The target is a rubrerythrin diiron-binding domain-containing protein from an unclassified Candidatus Omnitrophota bacterium, possibly just one domain of it: MLDRHYKQLWETRFLKILESEKEAFLFYKYLIETNKNLLERTKAKPVLEQIMRDEASHARVACKLIRLVRRKKISEREGGNG

The starting binder is an antibody Fv: VH: QVQLQESGPGLVAPSQSLSITCTVSGFFLEINGINWVRQPPGKGLEWLGMIWIDGDTSYNSALKSRLSISKDNSKSQVFLKMNSLHTDDTARYYCARERLSALDYWGQGTTLTVSS VL: DIVLTQSPASLSASVGETVTITCRASGNVDSVLAWYQQKQGKSPQLLVYYADNLGDGVPSRFSGSGSGTQYSLKINSLQPEDFGSYYCQHAYDDPYTFGGGTKLEIK

Backbone model:
Amino acid sequence: MLDRHYKQLWETRFLKILESEKEAFLFYKYLIETNKNLLERTKAKPVLEQIMRDEASHARVACKLIRLVRRKKISEREGGNG
Amino acid sequence: QVQLQESGPGLVAPSQSLSITCTVSGFFLEINGINWVRQPPGKGLEWLGMIWIDGDTSYNSALKSRLSISKDNSKSQVFLKMNSLHTDDTARYYCARERLSALDYWGQGTTLTVSS
Amino acid sequence: DIVLTQSPASLSASVGETVTITCRASGNVDSVLAWYQQKQGKSPQLLVYYADNLGDGVPSRFSGSGSGTQYSLKINSLQPEDFGSYYCQHAYDDPYTFGGGTKLEIK
Repeated sequence: MLDRHYKQLWETRFLKILESEKEAFLFYKYLIETNKNLLERTKAKPVLEQIMRDEASHARVACKLIRLVRRKKISEREGGNG
Repeated sequence: QVQLQESGPGLVAPSQSLSITCTVSGFFLEINGINWVRQPPGKGLEWLGMIWIDGDTSYNSALKSRLSISKDNSKSQVFLKMNSLHTDDTARYYCARERLSALDYWGQGTTLTVSS
Repeated sequence: DIVLTQSPASLSASVGETVTITCRASGNVDSVLAWYQQKQGKSPQLLVYYADNLGDGVPSRFSGSGSGTQYSLKINSLQPEDFGSYYCQHAYDDPYTFGGGTKLEIK
């Protein structure tokens, strides 16, 4: 009962993190696409592209954390890694 | 516009292998997982498996030994392979995007018939 | 594996009626449960995610409810375009599974 409560709590937290990282990825992608001329002049495009890739990497980590929380081993005893 | 399109061989003989390609547009495989689902004629939906955004895979327990899912993010393609086909594998095969732990967009599906 | 059992397997109802379809899970799915509508000859379409959130563009006459192992889809004021098949699906744990489906027919 208590272990199931902590599992639900941490699952919800990681799901929010996952969606936030996806939103950040899309934000930077949109920023790059709508400001092409400025970014080419300032050489900022490669930096923003790296940030965008980092957000995708963070989404991958969040996805792994959700899977770990849903599996019995971690989520039922520790209330997640948060 | 979010779109998924399945492409496969249509007709194959028993004991052969199946390869179906899901081509996506309007979203990115770097941040979206893809599920595979089939539906035999006149029957319900059967989950086959998925590929997570990190490239890890999960499979239907009964079919696991015959299934392989892979992807190429740069080509916006996800691949389903199934070995040792038999007539019970006759179905419509769908790929679908996972978002918020649900399948929010589905392809039209492609029909596979396994027949001698 | 978590097995989803849908009830009823088929249902006949008249336009304007309210119907409820149930989905029972053999283990807890923590509201990570979706509902899909499939009209004949078409791909499934998302109706509900996370047990009680409507998908984009889904009419408000649809509603989902439930928690733990017991879930329901309710259709208020049934319309002619609502006939077809309905499936529940969990995405809580590996592997995912679908319910067996409910065929909704108009009287």

The site is almost entirely helical and rich in positive charge, including Lys7, Arg60, Arg67, Arg70 and Arg71. Among these lie the acidic Glu11 and Glu19 and the nonpolar Leu15, Phe25, Leu26, Ala59 and Cys63. Binder residues are marked VH or VL, and unmarked residues belong to the target. Numbering runs sequentially along each chain and follows no antibody scheme.

Every structure and effect described here comes from prediction, and no binding has been measured. Each mutant is made from, and compared with, the best design so far, called the incumbent.

Q: What does tyrosine in place of VH Asp56 do?

A: It is predicted to be harmless, and the starting design remains the incumbent. The aspartate, in CDR-H2, lies against Arg67 and forms a salt bridge with it. Tyrosine gives up the charge pairing but still rests on the arginine, so its broad ring may make up the difference.

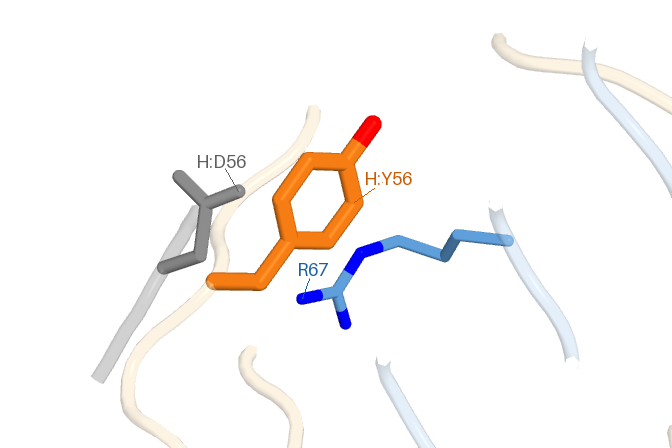
Tyrosine in place of VH Asp56 beside Arg67, with the old side chain gray, the new one orange and the target blue. Each close-up shows one of several predicted models, with close polar atoms joined by dashes; the text follows the consensus of the predictions, so the two can differ.

Q: What about glutamine in place of VH Asp54, with tryptophan in place of VL Tyr50?

A: The predicted effect is negative, and both swaps are dropped. In the incumbent, VH Asp54 touches Arg60 and Lys64 and pairs with Arg67, while VL Tyr50 covers Leu15. The mutant cannot be placed reliably on the target. Losing an acid among basic residues could be responsible, as could the larger ring.

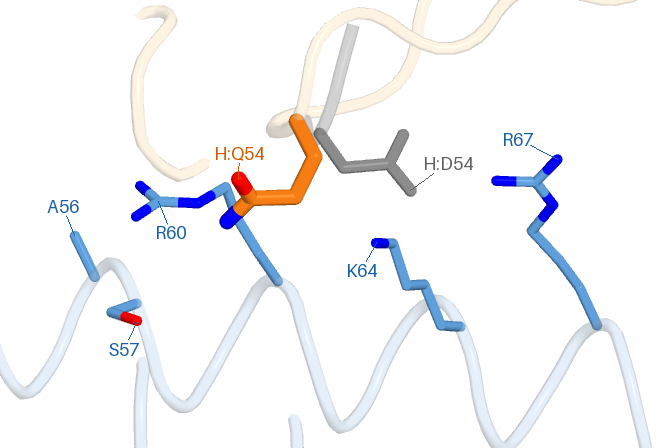
Glutamine in place of VH Asp54, laid onto the earlier pose near Arg60, Lys64 and Arg67.

Q: How does the design fare with threonine in place of VH Trp52 and aspartate in place of VL Ala91?

A: The pair is predicted to be harmful and is not kept. The tryptophan lies over Cys63 and Arg67, and the backbone of VL Ala91, in CDR-L3, hydrogen bonds to Arg70. The mutant's position is too uncertain to show what replaces those contacts, and neither swap can be blamed alone.

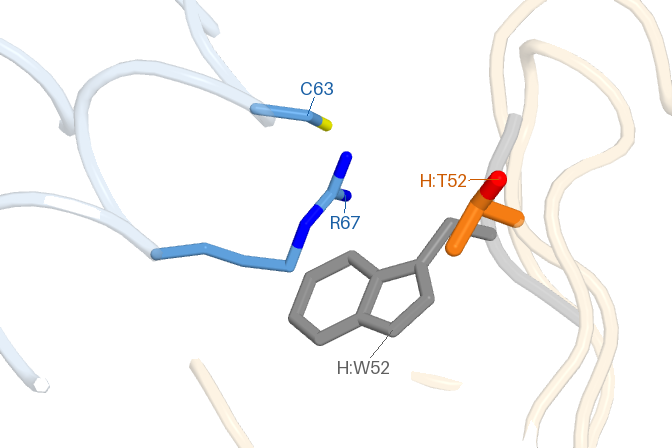
Threonine in place of VH Trp52, with Cys63 and Arg67.

Q: What happens with phenylalanine in place of VL Tyr92?

A: This has a negative predicted effect, so the incumbent stays. The tyrosine leans on Lys7 and hydrogen bonds to it. Phenylalanine lacks only the hydroxyl, yet no dependable binding arrangement emerges. That suggests a polar group is useful in these charged surroundings.

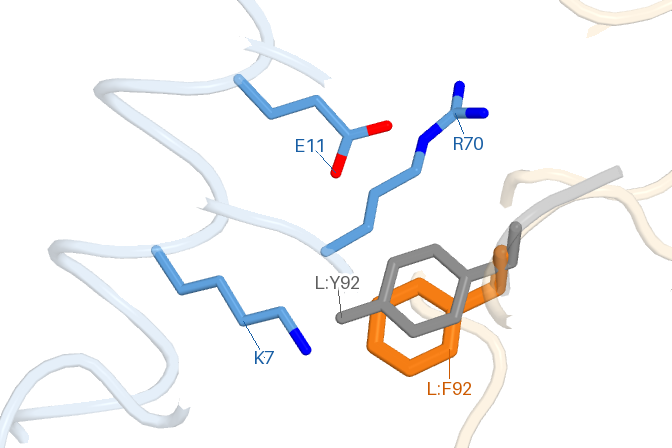
Phenylalanine in place of VL Tyr92, near Lys7, Glu11 and Arg70.

Q: And glutamine in place of VL Tyr92, together with tyrosine in place of VH Asp56?

A: The combination is predicted to be helpful and becomes the incumbent. VL Gln92 loses the hydrogen bond to Lys7 and only grazes Lys7 and Arg70. VH Tyr56 again trades a salt bridge for packing on Arg67, but now also reaches Arg71 and hydrogen bonds to it. Elsewhere, VH Trp52 gains contact with Ile66 and Arg70, and VL Asn28 with Arg4, while VH Phe28 leaves Phe25 and VH Asp54 leaves Lys64.

Since VH Tyr56 alone made no difference, the gain seems to need the glutamine, by itself or in partnership. Its smaller, still polar side chain may let neighbouring loops settle differently.

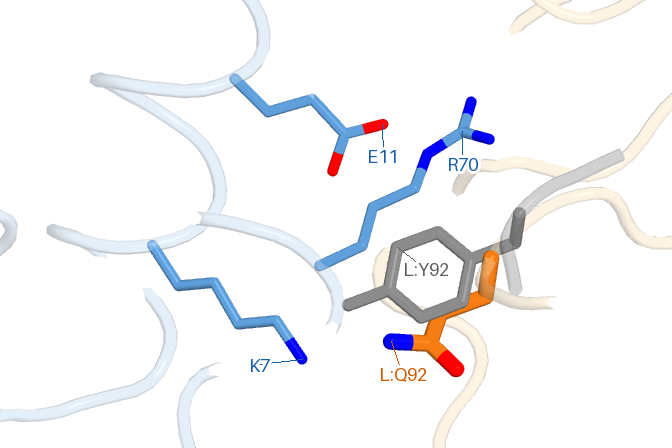
Glutamine in place of VL Tyr92, near Lys7, Glu11 and Arg70.

Q: What comes of glutamate in place of VH Leu100?

A: The predicted effect is strongly negative, and the swap is discarded. This CDR-H3 leucine rests against Glu19, and the mutant has no trustworthy placement. Glutamate would bring negative charge next to negative charge, so repulsion is a likely cause, even on a largely basic site.

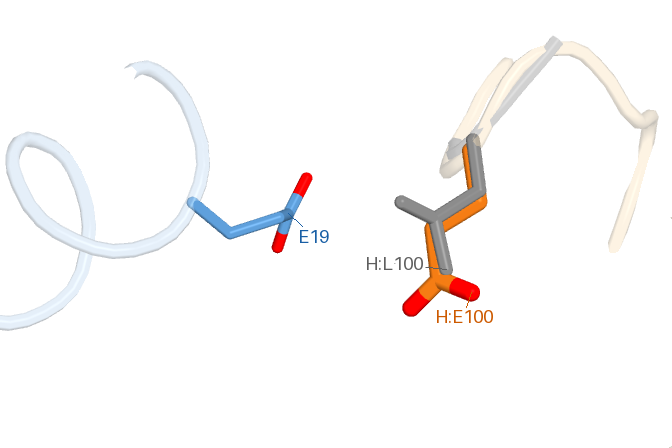
Glutamate in place of VH Leu100, laid onto the earlier pose beside Glu19.

Q: How does aspartate in place of VH Trp52 compare?

A: It is predicted to be very helpful, and this mutant takes over as the incumbent. The tryptophan spreads across Cys63, Ile66, Arg67 and Arg70. Aspartate keeps the Cys63 contact and forms a salt bridge with Arg67. Around it, VH Asp54 reaches Cys63, VH Phe28 returns to Phe25 and VL Gln92 hydrogen bonds to the backbone of Arg70, although VL Tyr96 loses its bond to that arginine.

Charge pairing appears to be worth more here than a large aromatic surface. The earlier threonine offered no such charge, though it came with another swap.

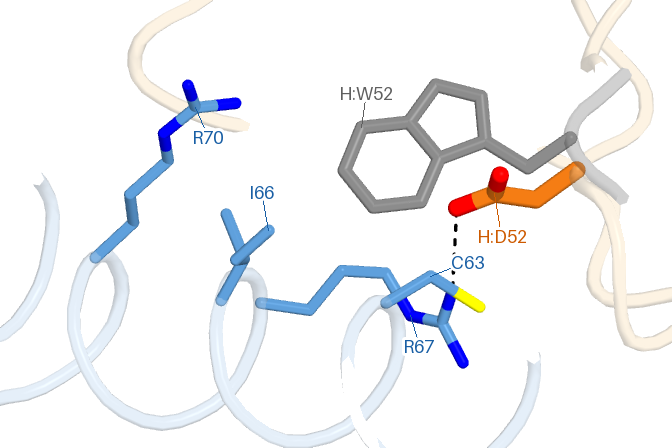
Aspartate in place of VH Trp52, among Cys63, Ile66, Arg67 and Arg70.

Q: What follows from alanine in place of VL Val32 and asparagine in place of VL Tyr50?

A: Together they are predicted to be harmful, and neither is retained. The valine touches Arg70, and the tyrosine, in CDR-L2, now hydrogen bonds to Glu11 and Arg70 as well as covering Leu15. Neither replacement keeps a consistent hold on the target, and VH Ile53 slips off Cys63. The shorter side chains probably leave a gap, but their shares cannot be separated.

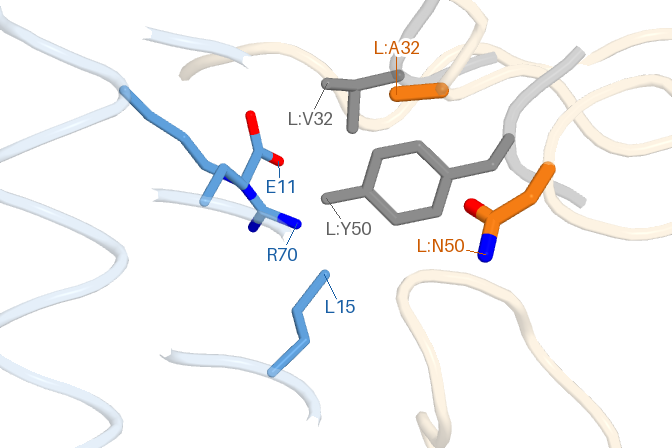
Asparagine in place of VL Tyr50 and alanine in place of VL Val32, near Glu11, Leu15 and Arg70.

Q: Does leucine in place of VH Ile53 change anything?

A: The predicted effect is neutral, and isoleucine stays. Leucine keeps the contacts with Arg60 and Cys63 and adds Ala59. Either shape of medium-sized nonpolar side chain seems to fit this spot.

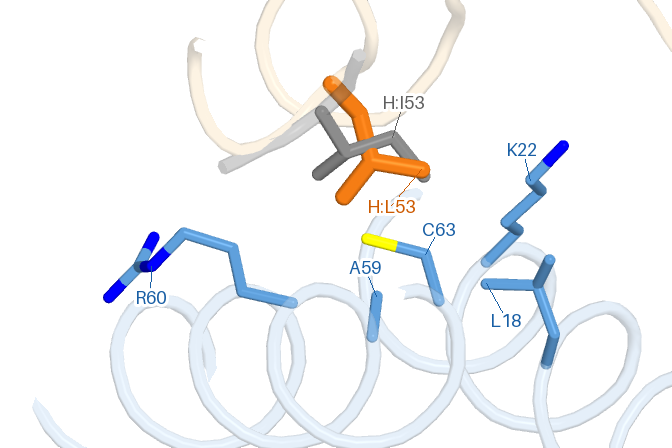
Leucine in place of VH Ile53, with Leu18, Lys22, Ala59, Arg60 and Cys63.

Q: What about threonine in place of VL Asp93?

A: The swap is predicted to be harmless but is not adopted. The aspartate lies against Arg71 in a salt bridge, whereas threonine makes no lasting contact. The bridge may be dispensable because VH Tyr56 and VL Asp94 are also placed to engage Arg71.

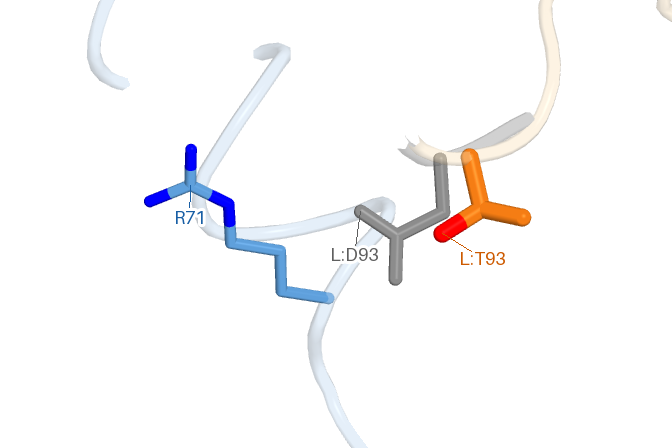
Threonine in place of VL Asp93, beside Arg71.

Q: How do tryptophan in place of VL Ser31 and phenylalanine in place of VL Tyr50 fare?

A: Their predicted effect is strongly negative, so the incumbent stands. The serine has no regular partner on the target, while tryptophan reaches Gln8. Phenylalanine still covers Leu15 but cannot hydrogen bond to Glu11 or Arg70. The missing hydroxyl, the added bulk in CDR-L1 or both could account for the result.

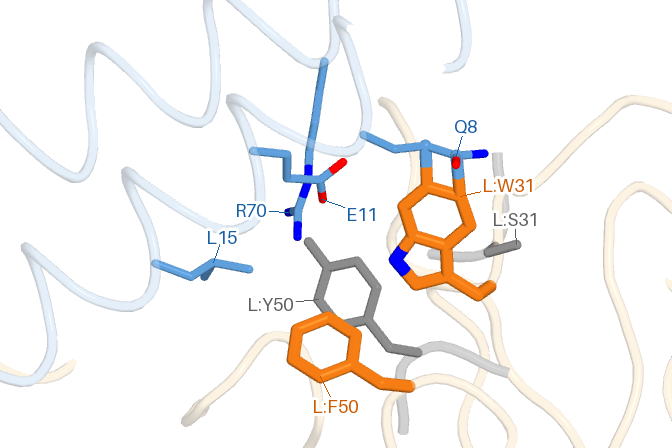
Phenylalanine in place of VL Tyr50 and tryptophan in place of VL Ser31, near Gln8, Glu11, Leu15 and Arg70.

Q: What of tyrosine in place of VL Asp30, with leucine in place of VL Tyr50?

A: This mutant is predicted to be harmless, and the incumbent is unchanged. VL Tyr30 exchanges salt bridges to Arg4 and Lys7 for packing against those residues and Gln8. VL Leu50 stays on Leu15 without the hydrogen bonds to Glu11 and Arg70. Those bonds are therefore not indispensable, although the new ring may be compensating for them.

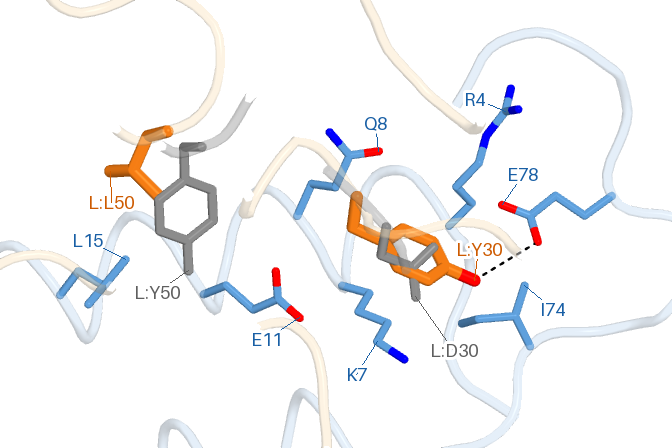
Tyrosine in place of VL Asp30 and leucine in place of VL Tyr50, with Arg4, Lys7, Gln8, Glu11 and Leu15.

Q: What does asparagine in place of VL Ala91 do?

A: Its predicted effect is neutral, and alanine is retained. Both residues hydrogen bond to Arg70 through the backbone, which probably explains why the side chain makes little difference.

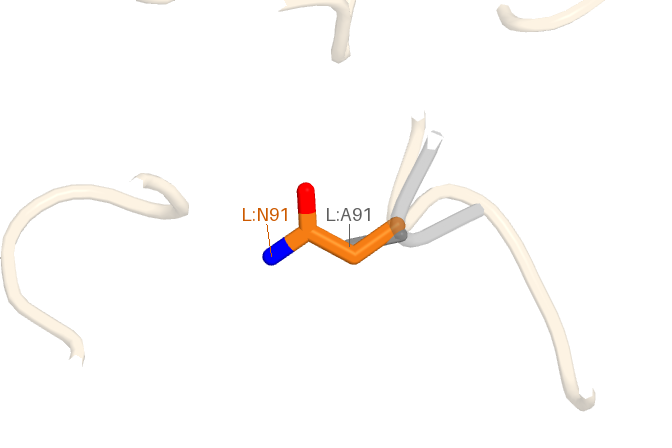
Asparagine in place of VL Ala91, with no target residue near enough to be drawn.

Q: And asparagine in place of VH Phe28?

A: That is predicted to be harmful, and the swap is set aside. The phenylalanine, in CDR-H1, spans Phe25, Leu26 and Lys29, while asparagine reaches only Phe25. A small polar group presumably covers this greasy patch less well than a ring does.

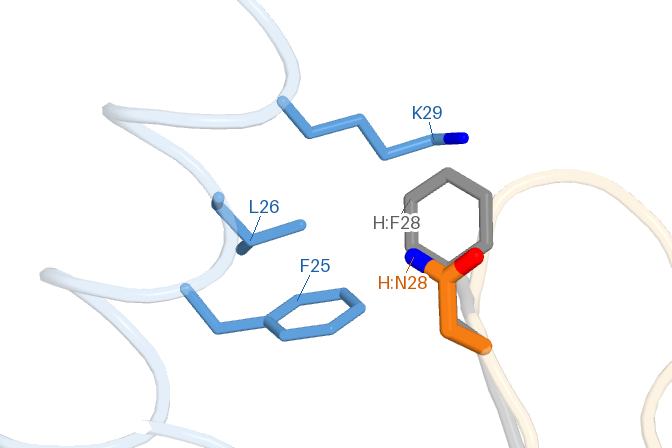
Asparagine in place of VH Phe28, facing Phe25, Leu26 and Lys29.

Q: What happens with asparagine in place of VH Ile31?

A: It is predicted to be very harmful, and the incumbent holds. Isoleucine nestles against Lys22, Phe25 and Leu26. Asparagine keeps only Lys22, and the binder shifts on the target. VH Phe28 loses Phe25 and Lys29, and VH Ile53 loses Arg60. In the altered pose, VH Glu98 pairs with Arg70 and VH Leu100 meets Glu11 and Thr12, without making up the loss. The isoleucine appears to be a hydrophobic anchor that positions its neighbours too.

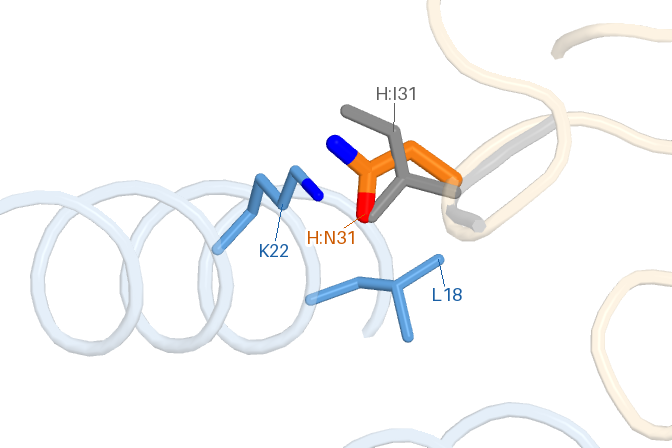
Asparagine in place of VH Ile31, near Leu18 and Lys22, with the old binder laid onto the new pose.

Q: How does asparagine in place of VH Ser101 turn out?

A: The predicted effect is negative, so serine stays. Both side chains hydrogen bond to Arg70, and asparagine also presses against it, while VH Asp54 loses touch with Cys63. These contacts do not clearly explain the outcome, though the larger residue may crowd the arginine.

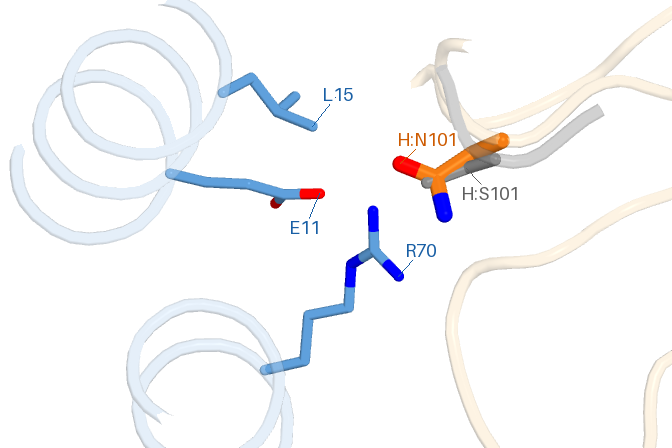
Asparagine in place of VH Ser101, near Glu11, Leu15 and Arg70.

Q: What about asparagine in place of VH Arg99?

A: This swap is predicted to be helpful and yields a new incumbent. The arginine lies along Glu19 and forms a salt bridge with it, whereas asparagine hydrogen bonds to Lys22. A neutral polar group may be preferable because it removes positive charge near that lysine, on a surface that is already basic.

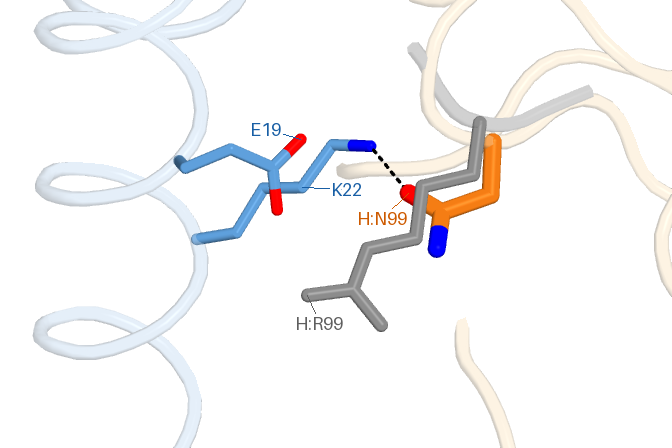
Asparagine in place of VH Arg99, with Glu19 and Lys22.

Q: What comes of tyrosine in place of VL Asn28?

A: It is predicted to be harmless and is not carried forward. The asparagine only brushes Arg4 and Glu76, while tyrosine settles against Arg4 and Gly79. Extra contact at this rim of the site seems to add little.

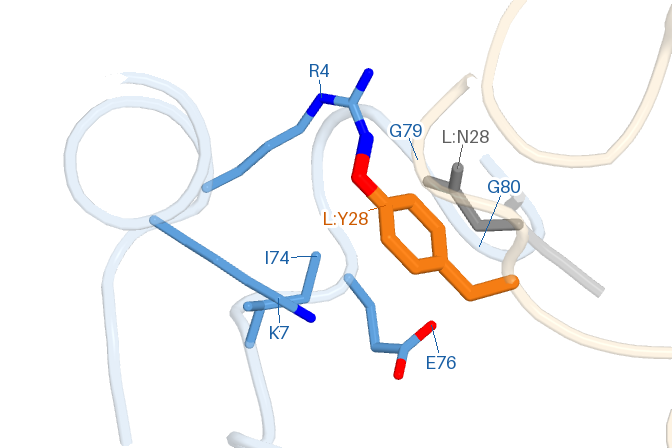
Tyrosine in place of VL Asn28, near Arg4, Lys7, Glu76 and Gly79.

The best design overall carries VH Asp52, VH Tyr56, VH Asn99 and VL Gln92. It is predicted to be far better than the start, with a confidently modelled interface, and its sequence is: VH: QVQLQESGPGLVAPSQSLSITCTVSGFFLEINGINWVRQPPGKGLEWLGMIDIDGYTSYNSALKSRLSISKDNSKSQVFLKMNSLHTDDTARYYCARENLSALDYWGQGTTLTVSS VL: DIVLTQSPASLSASVGETVTITCRASGNVDSVLAWYQQKQGKSPQLLVYYADNLGDGVPSRFSGSGSGTQYSLKINSLQPEDFGSYYCQHAQDDPYTFGGGTKLEIK

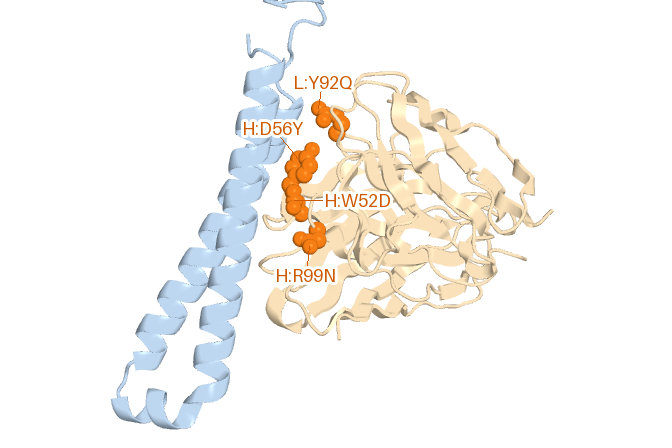
The final complex, with the target pale blue, the binder pale orange and the side chains that differ from the start as orange spheres.

For this target, the predictions favor a hydrophobic anchor combined with acidic and polar groups facing the arginines. The anchor is VH Phe28 and VH Ile31 on Phe25 and Leu26, supported by isoleucine or leucine at VH 53 against Cys63. Arg67 is best served by aspartate at VH 52, with VH Asp54 alongside. Arg70 suits a small hydrogen-bonding residue at VH 101 and the backbone of VL 91, while VL Gln92 and VH Tyr56 do well together around Arg70 and Arg71. Near Glu19 and Lys22, the predictions prefer uncharged residues: asparagine at VH 99 and leucine at VH 100. At VL 50, tyrosine or leucine can cover Leu15, though that position is never changed alone.

The swaps to avoid are small polar residues in the anchor, an acid facing Glu19, asparagine at VH 101 and phenylalanine at VL 92. VL 28 and VL 93 look tolerant, and an added contact or a salt bridge does not by itself promise stronger predicted binding.